Reading a nanobody interface one candidate at a time

The target is a surface-adhesin protein E-like domain-containing protein from a Betaproteobacteria bacterium: MKRLIPAVLLLAALNAHADFVRYHEDDEMVSYLDAASITRAGSEARMWTIDDYRQTQTDIPNKPYRSVKSYWIFDCVKRLSDVMTALYYIEGMARGESIHAGTVELRQWDPVTPGTVGELAFKAACAKPAAARPAGAKSAGPPRGAQ

The starting binder is a 126-residue nanobody: QVQLQESGGGLVQAGGSLRLSCAASGGISSNRPMAWFRQAPGKAREFAAGINLLFGLTDYEDSVKGRFTISRDNAKNTMYLQMNSLKPEDTAVYYCAAPDEIALTIGRNTKRYAYWGKGTQVTVSS

The two are predicted to dock like this:
Amino acid sequence: MKRLIPAVLLLAALNAHADFVRYHEDDEMVSYLDAASITRAGSEARMWTIDDYRQTQTDIPNKPYRSVKSYWIFDCVKRLSDVMTALYYIEGMARGESIHAGTVELRQWDPVTPGTVGELAFKAACAKPAAARPAGAKSAGPPRGAQ
Amino acid sequence: QVQLQESGGGLVQAGGSLRLSCAASGGISSNRPMAWFRQAPGKAREFAAGINLLFGLTDYEDSVKGRFTISRDNAKNTMYLQMNSLKPEDTAVYYCAAPDEIALTIGRNTKRYAYWGKGTQVTVSS
Repeated sequence: MKRLIPAVLLLAALNAHADFVRYHEDDEMVSYLDAASITRAGSEARMWTIDDYRQTQTDIPNKPYRSVKSYWIFDCVKRLSDVMTALYYIEGMARGESIHAGTVELRQWDPVTPGTVGELAFKAACAKPAAARPAGAKSAGPPRGAQ
Repeated sequence: QVQLQESGGGLVQAGGSLRLSCAASGGISSNRPMAWFRQAPGKAREFAAGINLLFGLTDYEDSVKGRFTISRDNAKNTMYLQMNSLKPEDTAVYYCAAPDEIALTIGRNTKRYAYWGKGTQVTVSS
């Protein structure tokens, strides 16, 4: 019996889970984003998320799944979003086998509406790189006096 | 500014058929699921059917399965609900719904949906 395939998959899954941060939760699911996966290029941002369902989902015939891992692209200036890839997993938190996948080749942008769950993901992906420094880090006083 | 507009409701005798339409405007893409919900007098709004053409998915509430067919015409950006073999218990206001921009699955909970039409009345007489 072959034991090597599970070990390789486990290593990849462990790396994928290291940086997922919860950003939303309701009675159907918990949603996570991977802050380390965020990349920025011009006005665009890209980010991985996981939707981790509390119950097995059965809306794909004969392919029950517990989680969906998705790769998103956002336009941070125009406030738009689109999905690039979605991977559906038998187990929670994108563990186990991916049993279904969709990849979107043509951009079909949707607006990011204030007050939605999608806006939470958008804000995380589009946060300015200087978010790691407090906005008030600059001194209110002049630089050193020339003395 | 996503807008959804239902049409096609009306009065029909039991056993009859109706076809509801939901025209979408303002940027909702064919990549996202859409759904029909219905609300009978004095009851909560309930899932009836959902579709996601990108992934070839449809889902139906048990009481309508085999009688209702959901479809979507991406060229017209319009979702349809073909309702056959109608029963008095199908009497309700029917709403079309679309999720926020990151939802990729057909959900049965109203909280999964950020955008709603104003509804169209379907009345099935005995």

The site combines strands bearing target Y53, W72, V83, Y88 and V104, loops bearing E28, D59 and D110, and a helical stretch at V117 and G118. Both chains are numbered sequentially, without an antibody numbering scheme. All structures and outcomes here are computed predictions, not laboratory measurements. Each candidate is built from the best design so far and compared with it.

Q: What does S29N/R32N/L104E do? In CDR1, S29 hydrogen-bonds to target D110 and touches Q108, while R32 forms a salt bridge with D110. In CDR3, L104 rests on target W72 and V83, its backbone bonded to Y88.

A: The modelled interface deteriorates sharply, leaving no reliable pose. Losing the salt bridge or placing a charge against nonpolar residues could be responsible, but the substitutions cannot be separated.

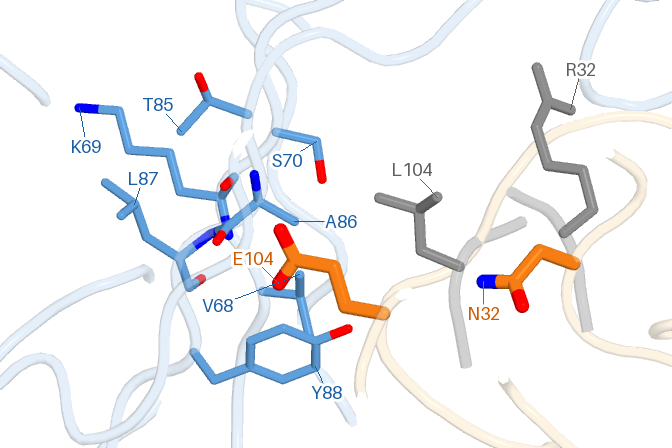
L104E and R32N overlaid on the earlier pose near target V68, A86 and Y88, with old side chains gray, new ones orange and target residues blue. The close-ups each come from a single predicted structure, whose polar contacts are dashed; the description keeps to bonds found in a majority of the models.

Q: How does I102W fare? In CDR3, I102 lies against target W72 and G118.

A: The predicted effect is neutral, and isoleucine stays. Tryptophan keeps both contacts and also reaches target M29, D51 and V117. There seems to be room for a larger nonpolar side chain, but touching more of the target brings no evident gain.

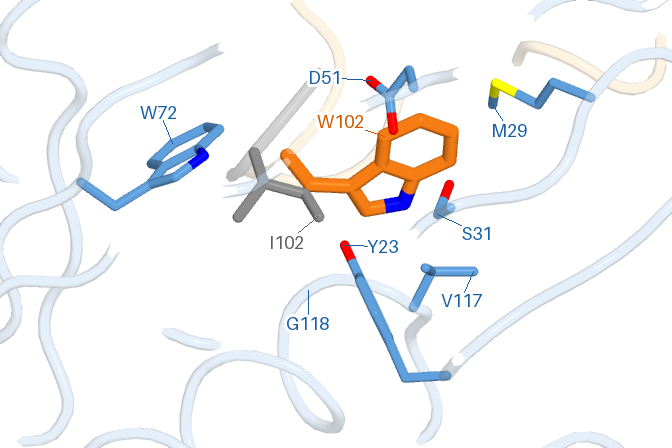
I102W with target M29, D51, W72, V117 and G118.

Q: What follows from R112F? In CDR3, R112 forms a salt bridge with target E28.

A: This candidate is predicted to bind far better and becomes the best design so far. F112 itself makes no consistent contact, but the pose shifts. Binder F55 gains a backbone hydrogen bond to target H100 and packing on V104, and binder T58 pairs backbones with target D59, while binder S29 loses some contacts. The benefit may come from letting CDR2 settle against the target, outweighing the lost salt bridge.

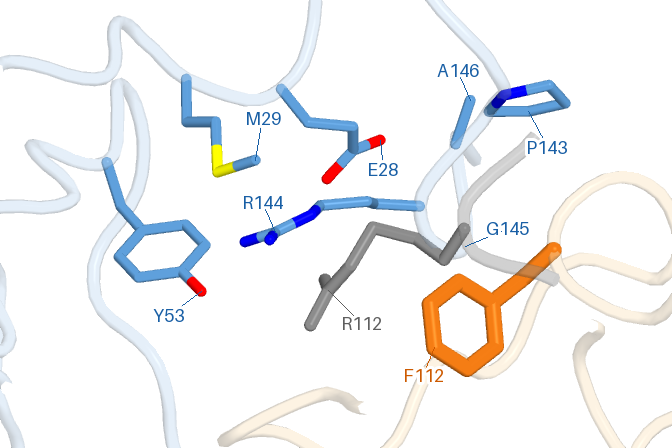
R112F with target E28, M29 and Y53.

Q: Does T58Q change anything? In CDR2, T58 shares a backbone-to-backbone hydrogen bond with target D59.

A: The modelled interface is essentially unchanged, so threonine is kept. Glutamine makes the same bond, as is reasonable for a contact that uses no side-chain atoms.

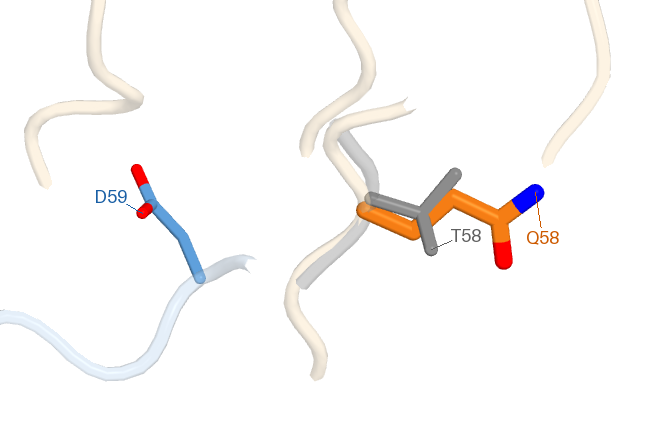
T58Q with target D59.

Q: What about F55Y/D100N/F112T? F55 covers target V83, A86, Y88, G102 and V104, with its backbone bonded to H100. In CDR3, D100 touches target T113 and bonds to it through the backbone, while F112 has no regular partner.

A: The combination is computed to be highly unfavorable, and no credible pose emerges. It adds a hydroxyl at a largely nonpolar patch and removes the recently gained phenylalanine. Either could matter, and D100N cannot be cleared.

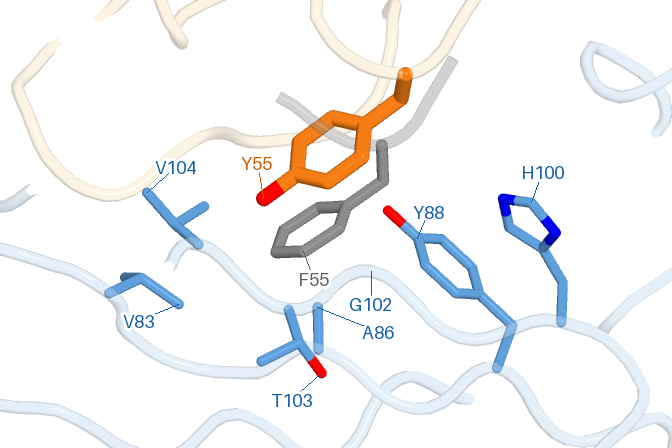
F55Y with target V83, A86, Y88, H100, G102 and V104.

Q: How does L54W/D100F/L104R turn out? In CDR2, L54 grazes target V83 and V104, and D100 sits on target T113. L104 contacts target V68 and V83, with its backbone bonded to Y88.

A: Predicted binding is much worse, without a dependable pose. All three side chains grow, and one brings charge to a nonpolar contact, so crowding or poor charge burial are plausible causes.

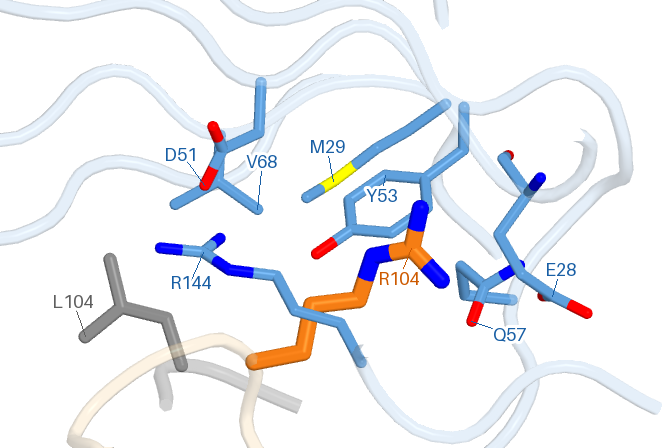
L104R overlaid on the earlier pose near target D51, Y53, Q57 and V68.

Q: What is the effect of R32V/L57F/D100K? R32 holds the salt bridge to target D110, L57 in CDR2 leans on target D59 and I60, and D100 contacts target T113.

A: The predicted effect is strongly negative. V32 finds no lasting contact, F57 meets target I60, Y88 and H100, and K100 keeps the backbone bond while touching target T116. The pose moves, and binder F55 and T58 lose their backbone bonds. The new aromatic contacts apparently cannot offset these losses, though no single substitution can be blamed.

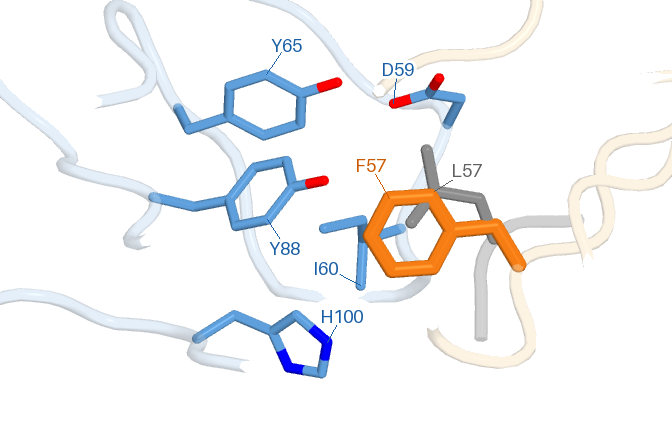
L57F with target D59, I60, Y88 and H100.

Q: What happens with R32Y alone? R32 both lies against target D110 and pairs with its charge.

A: The modelled interface deteriorates greatly. Tyrosine still touches D110 but cannot form a salt bridge, and binder N31 loses its hydrogen bond to the backbone of target Q108. Positive charge probably matters here, consistent with the poor predictions for the combinations containing R32N and R32V.

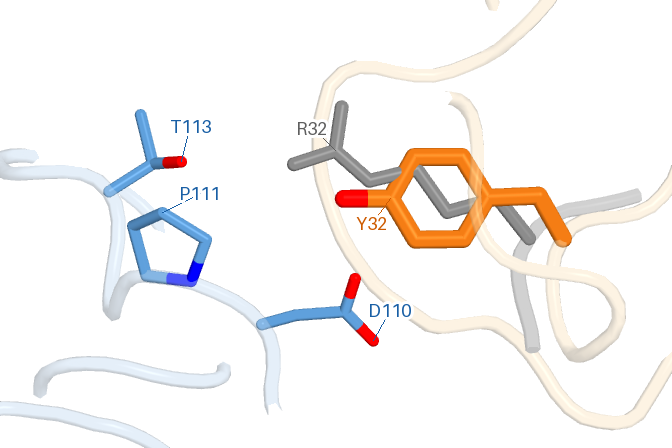
R32Y with target D110, P111 and T113.

Q: How does T105S compare? In CDR3, T105 sits against target Y53.

A: It is predicted to bind better and is carried forward. Serine keeps the packing and adds a hydrogen bond to Y53, while binder E101 gains one to the backbone of target V117. Dropping the methyl group may free the hydroxyl to adopt a better orientation.

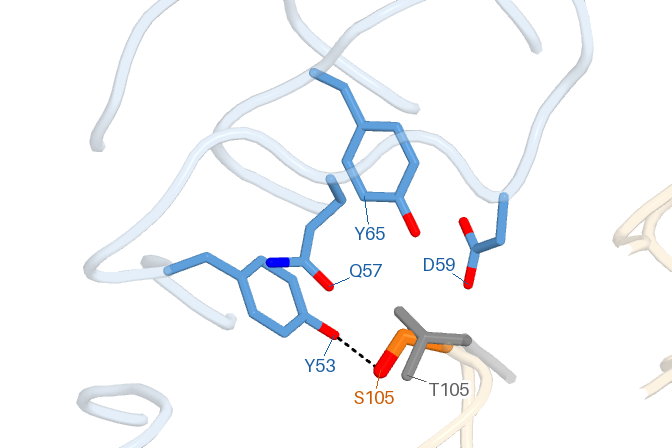
T105S with target Y53, Q57, D59 and Y65.

Q: What does D100A/I102L/F112N bring? D100 contacts target T113, I102 rests on target W72, D82 and D110, and F112 now touches target E28.

A: The change is computed to be unfavorable and is dropped. A100 retains the backbone bond to T113, L102 keeps the same partners, and N112 hydrogen-bonds to E28. Further contacts appear elsewhere, so the contacts do not readily explain the decline.

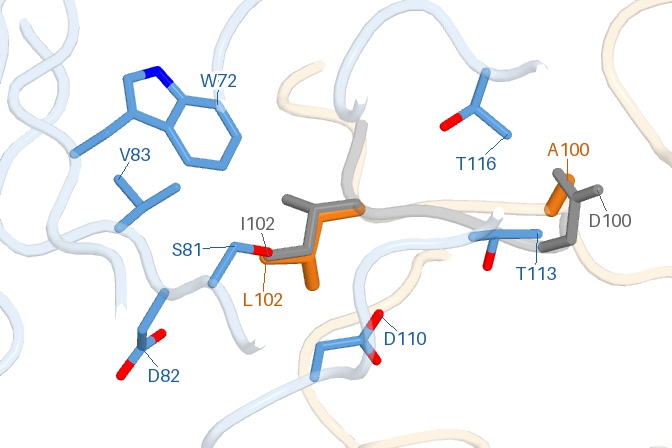
I102L and D100A with target W72, D82, D110 and T113.

Q: And F112K by itself? The ring of F112 lies beside the acidic target residue E28.

A: Predicted binding is far worse. Lysine only brushes target E28 and Y53, and the pose shifts. Binder S29 and S30 gain contacts with target Q108, but binder F55 leaves target V104. Since arginine also trails phenylalanine, this position seems to prefer an aromatic ring to a flexible positive side chain, despite the nearby acid.

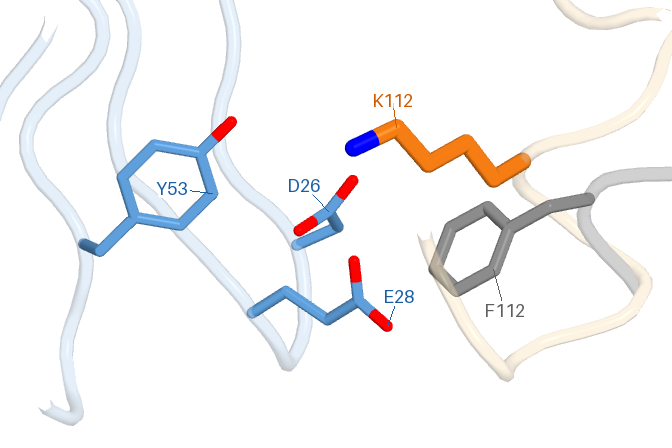
F112K with target D26, E28 and Y53.

Q: What comes of N31S/D100A/G107S? In CDR1, N31 hydrogen-bonds to target D82 and the backbone of Q108. D100 contacts target T113, and G107 in CDR3 has no persistent contact.

A: The modelled interface improves, and all three substitutions enter the best design so far. S31 only skims its old partners, A100 preserves the T113 contacts, and S107 adds a hydrogen bond to target E28. Binder F112 also reaches target D26, and binder S29 regains its backbone bond to target D110. The bond to E28 may help, but credit belongs to the set, especially as D100A also appears in a candidate predicted to bind worse.

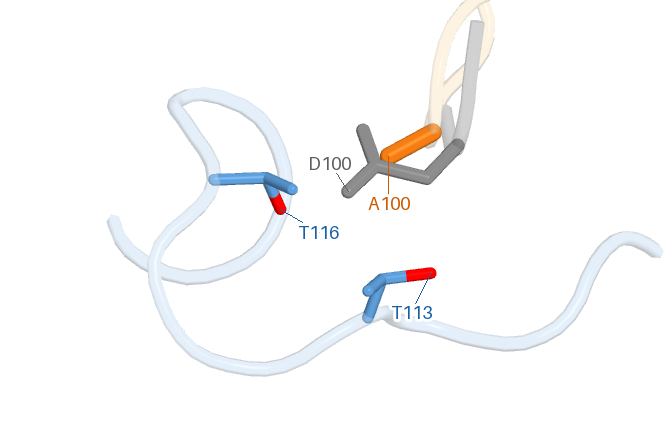
D100A with target T113 and T116.

Q: How does S30L/L57D/S105F perform? In CDR1, S30 lightly touches target Q108. L57 lies on target D59, I60 and Y88, and S105 hydrogen-bonds to target Y53.

A: The predicted effect is severely negative, with no trustworthy pose. Aspartate would put negative charge beside target D59, and phenylalanine would replace a small hydrogen-bonding group with a bulky ring. Both are plausible problems, neither tested alone.

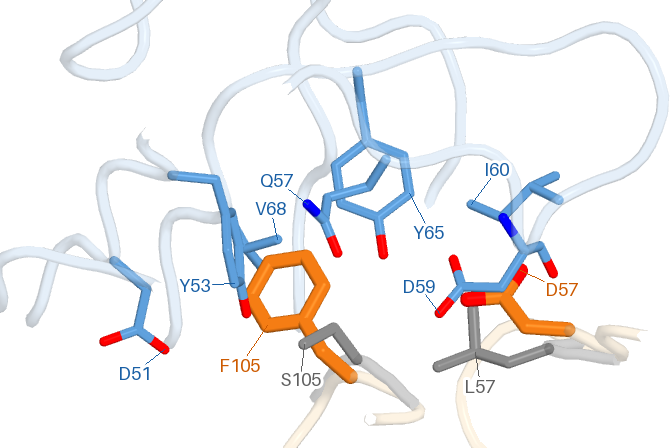
S105F and L57D overlaid on the earlier pose near target Y53, D59, I60 and Y65.

Q: What results from L57V/T58K/I106R? L57 contacts target D59, I60 and Y88. T58 and, in CDR3, I106 each make a backbone hydrogen bond to target D59, which I106 also rests against.

A: This candidate is computed to be very unfavorable. R106 forms a salt bridge with target D59 and hydrogen bonds to Y53 and Q57. However, V57 no longer reaches target Y88, K58 loses its contact, and in the shifted pose binder F55 loses target V83 and its bond to H100. The new polar contacts may come at the expense of the CDR2 fit.

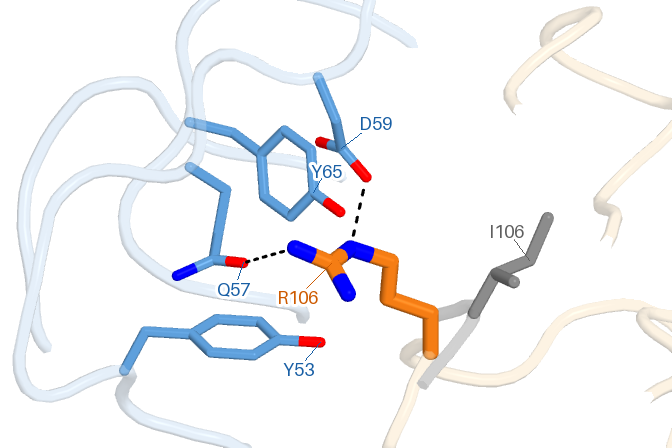
I106R with target Y53, Q57, D59 and Y65.

Q: What does F55Y do on its own? F55 spreads over target V83, A86, G102 and V104, with a backbone bond to H100.

A: The modelled interface deteriorates drastically, and no convincing pose remains. The only addition is a hydroxyl, which probably lacks room or a polar partner on this patch. This substitution could by itself account for the earlier F55Y/D100N/F112T result.

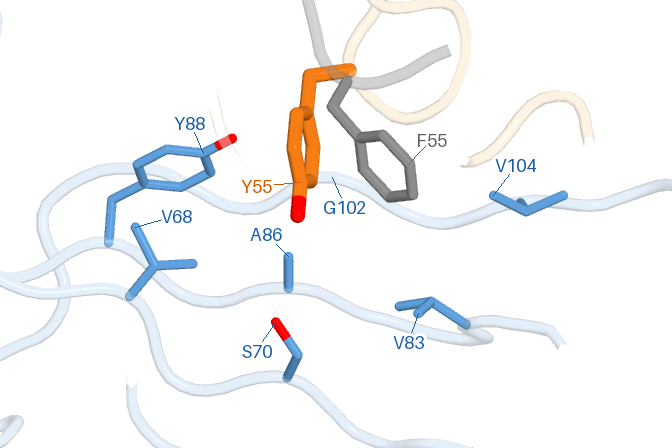
F55Y with target V83, A86, Y88, G102 and V104.

Q: How about G27R/S30I/D59E? In CDR1, G27 and S30 make only faint contact with target P111 and Q108, respectively. Binder D59, in CDR2, touches the target's own D59.

A: It is predicted to bind worse and is set aside. R27 hydrogen-bonds to target Q108, I30 rests against that residue, and E59 adds a hydrogen bond to target T58. Meanwhile, binder S29 loses its bonds to target D110, and binder F55 its bond to target H100. The larger side chains may gain peripheral contacts by disturbing more useful ones.

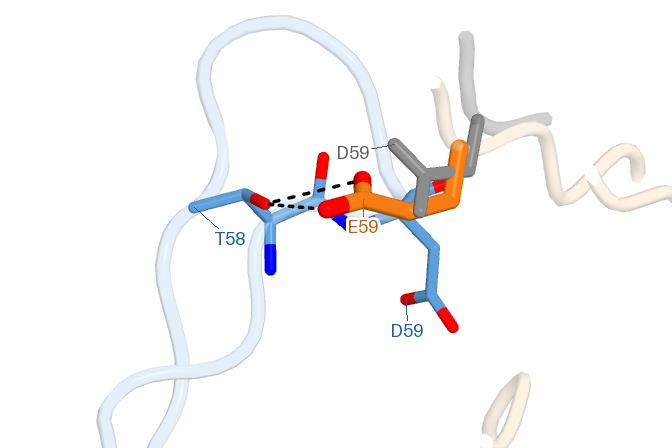
D59E with target T58 and D59.

Q: What is the effect of L104R alone? L104 nestles against target V68, V83 and A86, its backbone bonded to Y88.

A: The predicted effect is strongly negative. Arginine gives up those contacts and lies on target W72 instead. The pose shifts, and binder S29 and R32 lose contacts with target D110. The nonpolar patch probably cannot accommodate a charged side chain, which also fits both earlier combinations placing a charge here.

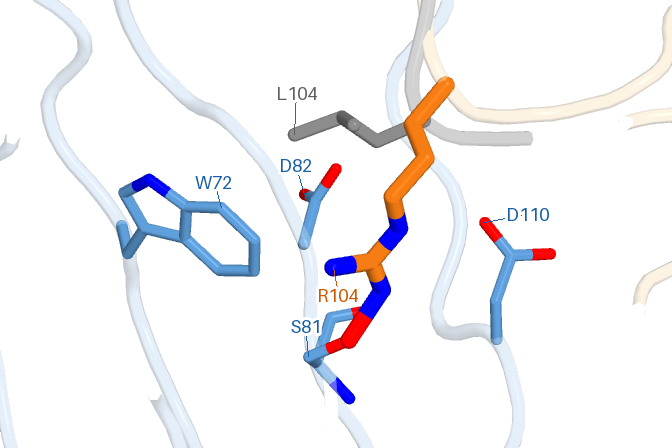
L104R with target W72, S81, D82 and D110, the earlier binder overlaid on the new pose.

The best design overall carries N31S/D100A/T105S/G107S/R112F. It has a confidently modelled interface and is predicted to bind far better than the start: QVQLQESGGGLVQAGGSLRLSCAASGGISSSRPMAWFRQAPGKAREFAAGINLLFGLTDYEDSVKGRFTISRDNAKNTMYLQMNSLKPEDTAVYYCAAPAEIALSISRNTKFYAYWGKGTQVTVSS

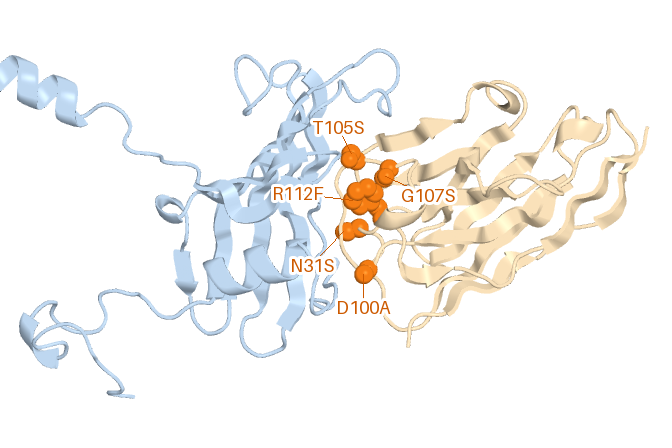
The final complex, with the target pale blue, the binder pale orange and side chains that differ from the start as orange spheres.

The predictions favor nonpolar side chains over the target's V68, V83, A86 and V104: phenylalanine at binder position 55 and leucine at 104. They favor arginine at 32 for the salt bridge to target D110, phenylalanine at 112 beside target D26 and E28, and serine at 105 against target Y53. Binder L57 on target I60 and Y88, and the S31, A100 and S107 set, also belong to the preferred design, though their individual contributions are untested.

Backbone hydrogen bonds support this arrangement, linking binder 55 to target H100, 58 and 106 to target D59, 100 to target T113, and 104 to target Y88. Binder position 58 tolerates glutamine, and 102 tolerates tryptophan against target W72. The predictions argue against a hydroxyl on the ring at 55, a charge at 104, loss of the charge at 32, and a positive side chain at 112. Although the site is rich in acidic residues, an added salt bridge is not expected to help if it displaces the nonpolar packing and backbone bonds.